Client: The target is large ribosomal subunit protein bL25 from Xanthomonadaceae: MANHQIKAQRRKDEGKGASRRLRHAGMIPAIIYGGEQRPVSIQLNHEQIWLAQQNEWFYSSILDLNVDGGGGEKVLLRDLQRHPYRQLVMHVDFQRVSSDAKLSVAVPLHFINQATSPAGKASGVVITHELNEVHVSCLPKDLPEFIEVDLSTLSVGHVIHLSDITFPIGVELSTRLDKEHDMAVVIAKHVVIEDDTPAEEEGEGDTK

The starting design is a 75-residue minibinder: ESEIERYVRFIERFVEQFKGRGIDGELEEKLEELREKAEEAERALEKGDEEEIEEAAFDFLYRADDIYELIKRNQ

In silico complex, binder last:
């Protein structure tokens, strides 16, 4: 979905105990902050958020937050507090998106053409996805919902690293380099099975 | 690091955006209350007593609510 809308209401019940009352009513307290405007207190339907938080786009996409049926506001999810034991979302923090400022987001990786790759066709080969997301920095207009990693040329015994990924224009890895040692993203290894190592043209069929 | 510890750090960073506006003392007082309840919740999680965990988790979240309310009232 290219436009991810979240419906919200401004809160009227504020002050001590209001958030507790909202949660008892099946609502989630939330805040919109950042940019040049003052923070705004809102409330969200819990069922809506419970369904949304199961999707990649909730965490990695600019959301269209519609407060009281008005014009949407562009936000990013910055935090989602869950109850430690219950399947309950307790609070949501949204940050306003500015078209002029870079943002940092974890963007999911989607691997394509794995089955048709040399490694994907080979017998006795296990292909492992070591990373399923990357942290990127970009302007809002350049933020992708996901980054495709084309595995069509993946050979047996090869490793795809972060440096091998082609990022969309305007998108770069985040600058905390002490955690980015050109990490492996995909590893294709031949697995030696002591009883038998059959050779087949299709690389799917091995179990770990 | 637990979800509780992660959330405390998020709130601490969030609060920094609102310091210098005449409520720093109240913010710090409420942050200390939040940290105290976070420690209680962490201890409850280590013991594994479901009822104690439930109570401690809500107590912790109520202290977070107090911080959000203080900030909203002073904006």
């Amino acid at each position: 979905m290219a436009n991810h809308q979240i419906k919200a209401q401004r809160r009227k019940d504020e002050g001590k105990g209001a958030s507790r009352r909202l949660r008892h009513a099946g609502m989630i307290p939330a805040i919109i902050y950042g940019g040049e405007q003052r923070p705004v207190s809102i409330q969200l339907n819990h069922e809506q958020i419970w369904l949304a938080q199961q999707n990649e786009w909730f965490y990695s996409s600019i959301l269209d937050l519609n407060v009281d049926g008005g014009g949407g506001e562009k936000v990013l999810l910055r935090d989602l507090q869950r109850h430690p034991y219950r399947q309950l979302v307790m609070h949501v923090d949204f940050q306003r998106v500015s078209s002029d400022a870079k943002l940092s987001v974890a963007v999911p990786l989607h691997f394509i053409n794995q089955a048709t790759s040399p490694a994907g066709k080979a017998s006795g080969v296990v292909i492992t996805h070591e990373l399923n997301e990357v942290h990127v920095s970009c302007l809002p207009k350049d933020l992708p919902e996901f980054i495709e990693v084309d595995l069509s040329t993946l050979s047996v015994g090869h490793v795809i690293h972060l440096s091998d990924i082609t990022f969309p224009i305007g998108v770069e890895l985040s600058t905390r380099l002490d955690k980015e040692h050109d990490m492996a993203v995909v590893i294709a290894k031949h697995v030696v099975i002591e009883d038998d190592t059959p050779a087949e043209e299709e690389g799917e069929g091995d179990t770990k | 690091e637990s979800e509780i510890e992660r959330y405390v750090r998020f709130i601490e960073r969030f609060v920094e955006q609102f310091k210098g506006r005449g409520i720093d003392g109240e913010l710090e007082e409420k942050l200390e209350e939040l940290r105290e309840k976070a420690e209680e919740a962490e201890r409850a999680l280590e013991k594994g007593d479901e009822e104690e965990i439930e109570e401690a988790a809500f107590d912790f979240l109520y202290r977070a609510d107090d911080i959000y309310e203080l900030i909203k009232r002073n904006q």

How does it sit?

Consultant: All structures and binding outcomes here are computational estimates, not measurements. On binder helix 1, R6, Y7 and F10 gather around target D79, while F14 and F18 meet target Y33 and P39, respectively. Helix 3 runs from the target's P84–R86 loop, past its M90, R20 and R23, to its I31 and S41. Each design is compared with the parent, the best one so far.

Client: What does Y to T at position 68, in helix 3, do?

Consultant: It is predicted to bind far more weakly. The parent's Y68 rests against target I31 and H91 and hydrogen-bonds to D93. Threonine is probably too short for that job, and the model cannot place this design reliably.

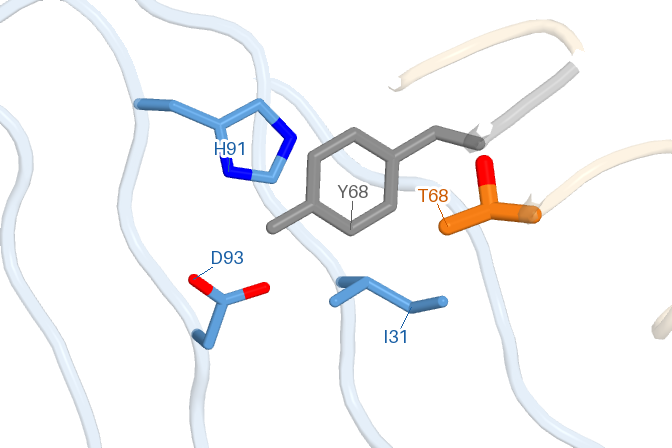
Y to T at position 68, with the old side chain gray, the new one orange, and target I31, H91 and D93 blue. Throughout, dashed lines are the polar contacts of just the one model drawn; some don't hold up in repeat predictions, and the text doesn't count them.

Client: And Y to Q at position 68?

Consultant: That is computed to be strongly unfavorable, leaving the pose uncertain. Glutamine can hydrogen-bond, but presumably cannot replace the ring against target I31 and H91.

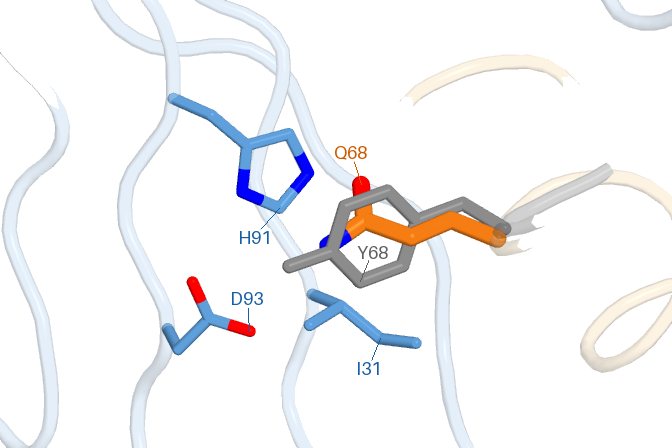
Y to Q at position 68, overlaid on the parent's pose near target I31, H91 and D93.

Client: What about F to R at position 10, in helix 1?

Consultant: Predicted binding is about the same, so F10 stays. It lies against target D79 and D93, whereas arginine forms a salt bridge with D79 and touches Q81. The pose shifts and binder R6 loses its own bridge to that aspartate, so gain and loss may cancel.

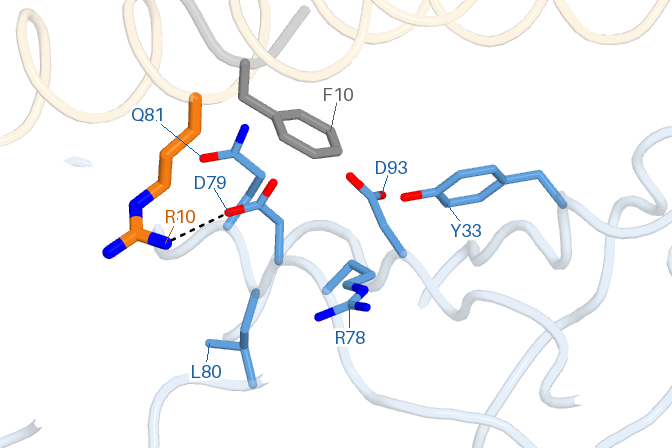
F to R at position 10, near target D79, Q81 and D93.

Client: R to A at position 6?

Consultant: By the model, this design is far less likely to bind. Alanine cannot make the salt bridge from helix 1 to target D79, and no dependable pose emerges. A positive partner for that aspartate appears important.

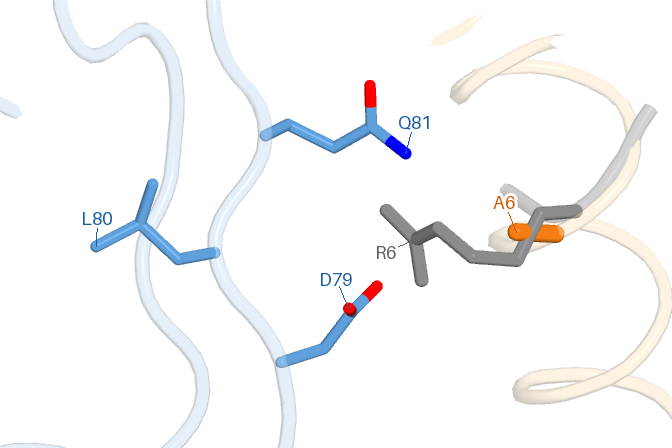
R to A at position 6, near target D79, L80 and Q81.

Client: How does D to G at position 65 fare?

Consultant: It is predicted to bind more weakly. Binder D65 touches target S19 and pairs with the charge of R23. Glycine removes that side chain and may loosen helix 3, though its placement is too uncertain to say more.

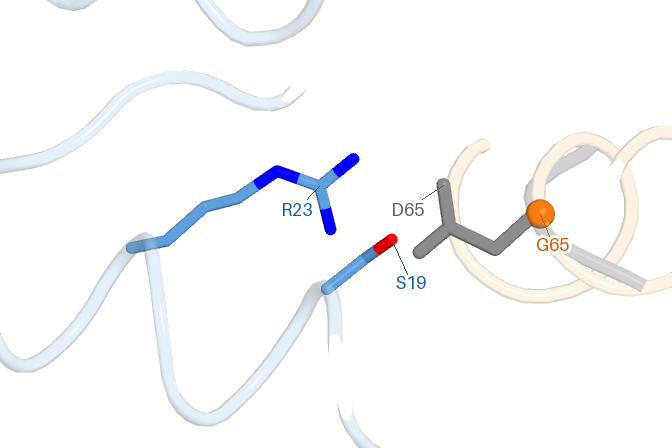
D to G at position 65, overlaid on the parent's pose near target S19 and R23.

Client: G to V at position 48, in a loop?

Consultant: The computed effect is neutral. Glycine only grazes target Y85, and valine makes no lasting contact. Binder E54 gains a hydrogen bond to target H83, without evident benefit.

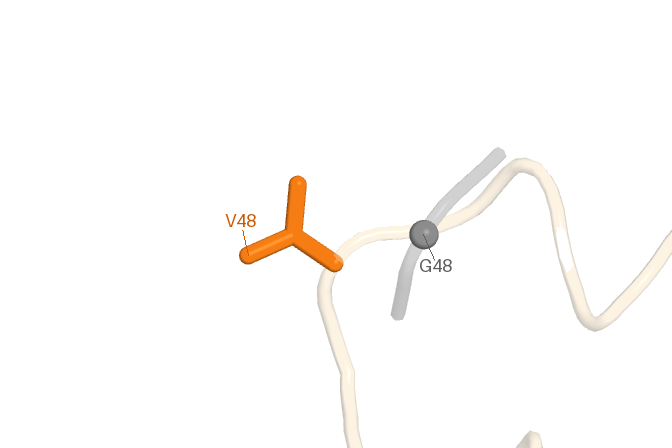
G to V at position 48, with the parent overlaid on the new pose and no target residue close enough to draw.

Client: Y to N at position 68?

Consultant: The design is predicted to bind much more weakly and has no reliable pose. Like threonine and glutamine, asparagine lacks the ring that covers target I31 and H91, suggesting that polarity alone is insufficient here.

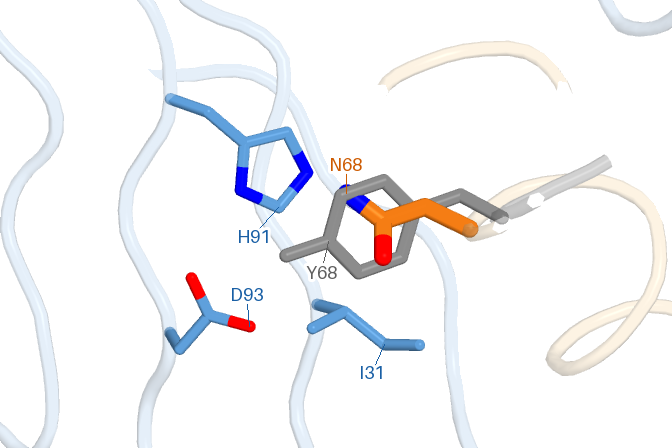
Y to N at position 68, overlaid on the parent's pose near target I31, H91 and D93.

Client: What happens with F to K at position 18, in helix 1?

Consultant: Binding becomes far less likely, by the model. Binder F18 leans on target P39, and aromatic rings pair well with proline. A flexible, charged lysine is probably a poor substitute, although its contacts cannot be established.

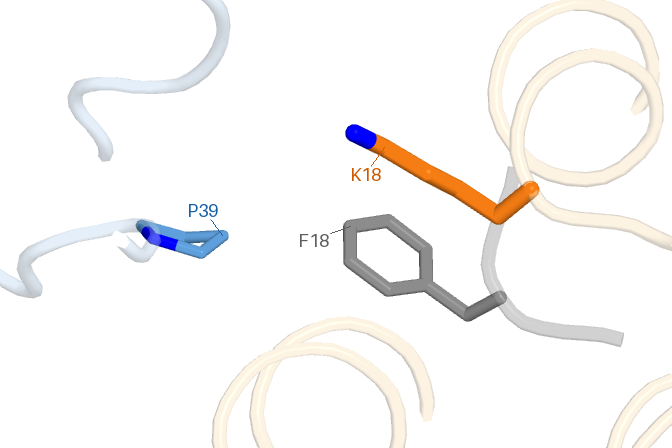
F to K at position 18, near target P39.

Client: R to Q at position 73, in helix 3?

Consultant: Predicted binding hardly changes. Neither residue keeps in contact with the target. Binder E69 is no longer close to the like charge of target E14, but that brings no clear advantage.

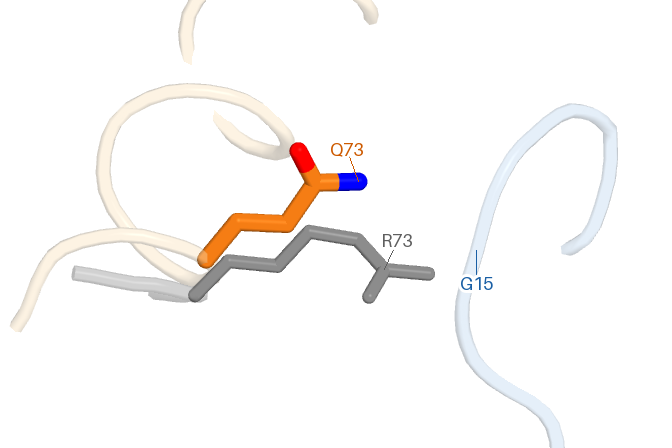
R to Q at position 73, near target G15.

Client: E to N at position 50, early in that helix?

Consultant: This is computed to be about even with the parent. Both residues sit against target Y85, and an added backbone hydrogen bond to it makes little apparent difference.

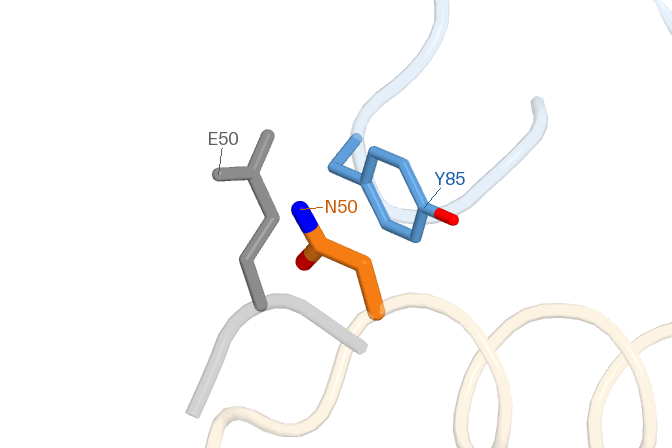
E to N at position 50, near target Y85.

Client: F to I at position 18?

Consultant: The replacement is computed to be unfavorable, with an unresolved pose. Isoleucine is hydrophobic, but its branched shape may fit target P39 less well than a flat ring. The starting design remains the parent.

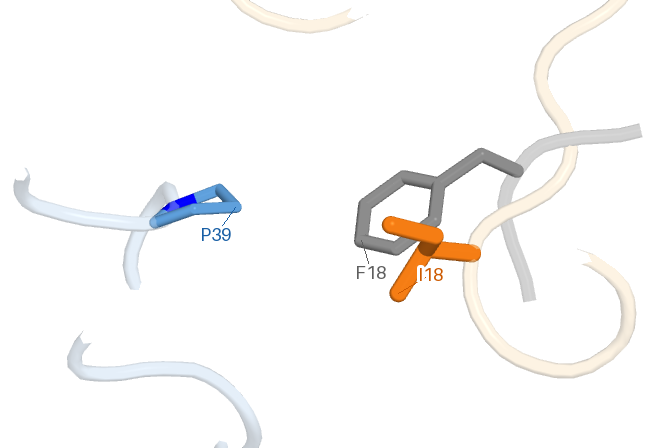
F to I at position 18, overlaid on the parent's pose near target P39.

Client: K to A at position 72, late in helix 3?

Consultant: This design is predicted to bind far more tightly and becomes the parent. Lysine hydrogen-bonds to target S41 but sits near positively charged target R11. Alanine merely brushes that serine, so relief from repulsion plausibly outweighs the lost bond. Binder E69 also leaves the vicinity of target E14, but the same change accompanies the neutral result at position 73.

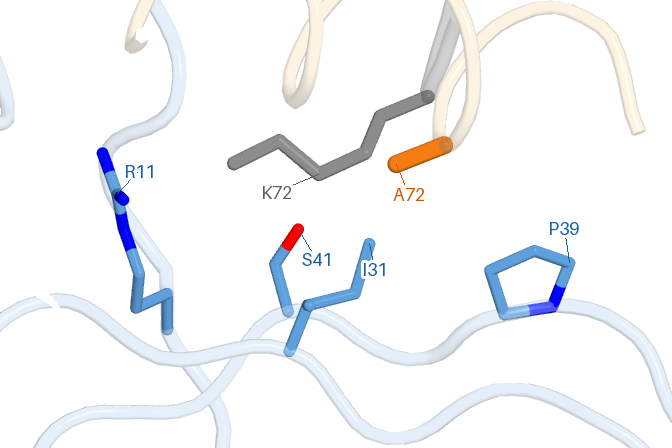
K to A at position 72, near target R11, I31, P39 and S41.

Client: Y to D at position 62, midway along helix 3?

Consultant: It is computed to be favorable and is carried forward with A72. Tyrosine lies against target R20 and hydrogen-bonds to it, while aspartate makes a salt bridge, which likely suits this basic patch better. Binder D59 also gains a bridge to that arginine, binder F58 trades target H83 for it, and binder D65 adds a hydrogen bond to target S19.

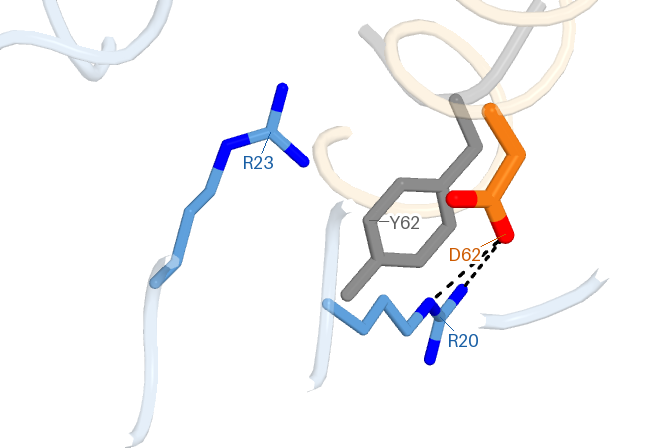
Y to D at position 62, near target R20 and R23.

Client: Next door, L to W at position 61?

Consultant: By the model, it is far more likely to bind, making this the new parent. Leucine reaches only target M90. Tryptophan keeps that contact, spreads across target Q81, R82, H83 and P84, and hydrogen-bonds to Q81. Its broad ring, with an NH donor, seems to fill space that leucine leaves open. Elsewhere, binder Y7 gains a hydrogen bond to the backbone of target R82, and binder F18 reaches target Y33.

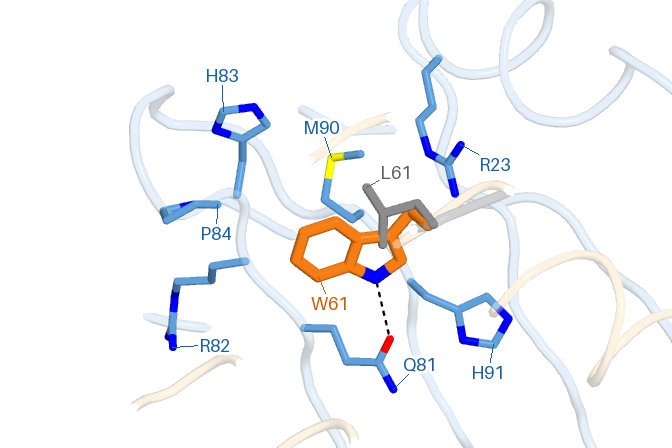
L to W at position 61, near target Q81, R82, H83, P84 and M90.

Client: What does F to I at position 18 do in this parent?

Consultant: It is predicted to bind much more weakly, so F18 stays. The ring touches target Y33 and P39, while isoleucine holds neither consistently. Binder F14, E50 and F58 also lose contact with target I31, Y85 and H83, respectively, suggesting that the ring helps seat the whole binder.

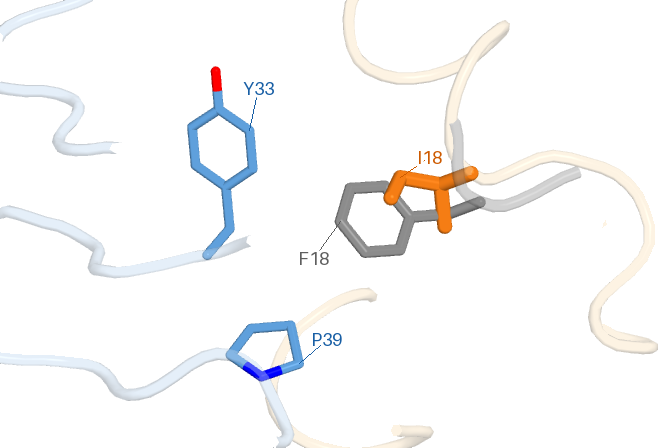
F to I at position 18, near target Y33 and P39.

Client: E to H at position 50?

Consultant: Computed binding is essentially unchanged, and the parent stands. Glutamate rests on target Y85 and hydrogen-bonds to it, whereas histidine has just a backbone hydrogen bond. As with asparagine, the negative charge seems dispensable.

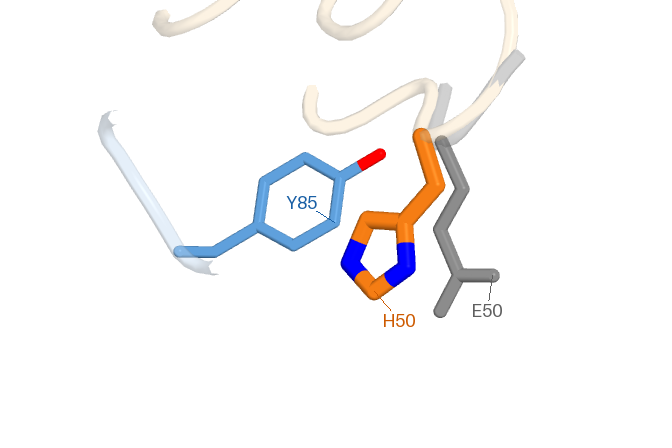
E to H at position 50, near target Y85.

Client: Y to S at position 7, in helix 1?

Consultant: The model finds it about as likely to bind, so it is not kept. Serine still touches target Q81 but loses the hydrogen bond to the R82 backbone. New contacts may compensate: binder E3 meets target R82, and binder E3 and I4 meet target P84.

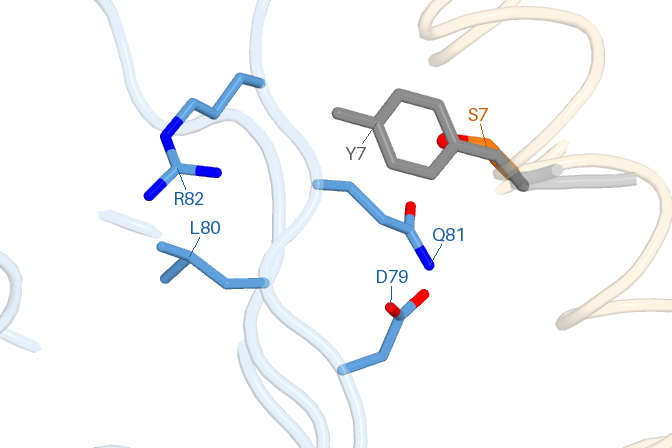
Y to S at position 7, near target D79, L80, Q81 and R82.

Client: F to L at position 14, in the same helix?

Consultant: Predicted binding stays level, and F14 remains. Phenylalanine touches target I31 and Y33, leucine only Y33, and binder F18 loses its contact with that tyrosine. The contacts do not explain why these losses cost so little.

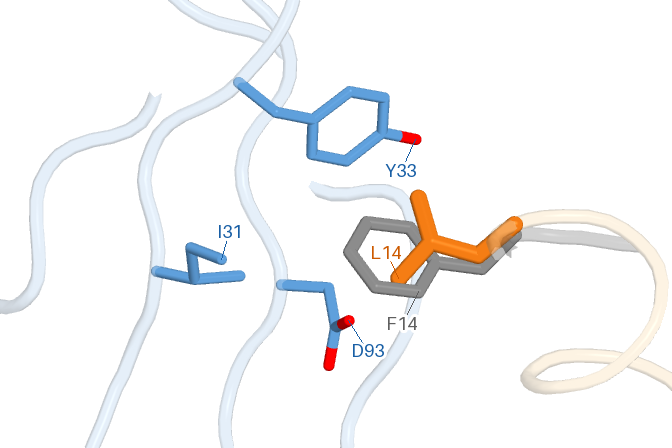
F to L at position 14, near target I31, Y33 and D93.

Client: Which design ranks best overall?

Consultant: The one combining K to A at position 72, Y to D at position 62 and L to W at position 61. It has a confidently modelled interface and is predicted to bind far more tightly than the start.

Its sequence is: ESEIERYVRFIERFVEQFKGRGIDGELEEKLEELREKAEEAERALEKGDEEEIEEAAFDFWDRADDIYELIARNQ

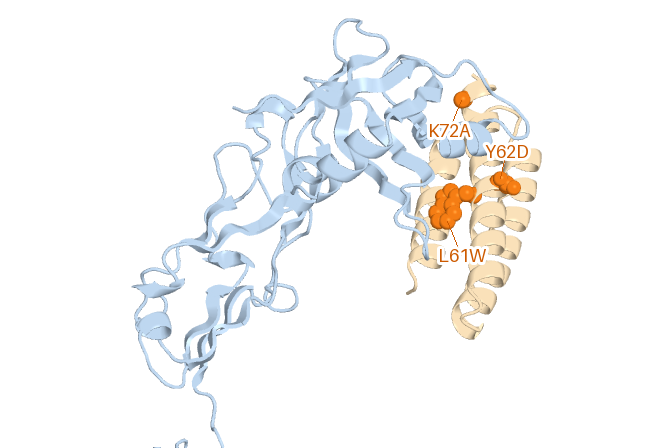
The whole final complex, with the target pale blue, the binder pale orange, and side chains that differ from the start as orange spheres.

Client: So what does this target want from a binder?

Consultant: The predictions favor aromatic rings at key binder positions: W61 against target Q81–P84 and M90, Y68 against target I31, H91 and D93, and F18 against target Y33 and P39. They also favor complementary charges, with binder R6 facing target D79, and binder D62 and D65 facing target R20 and R23. At position 72, near target R11, small, neutral alanine is preferred to lysine.

They argue against smaller polar residues at binder position 68, lysine or isoleucine at 18, and stripping the charged side chains from 6 or 65. Positions 7, 10, 14, 48, 50 and 73 tolerate the replacements tried, with no clear predicted gain.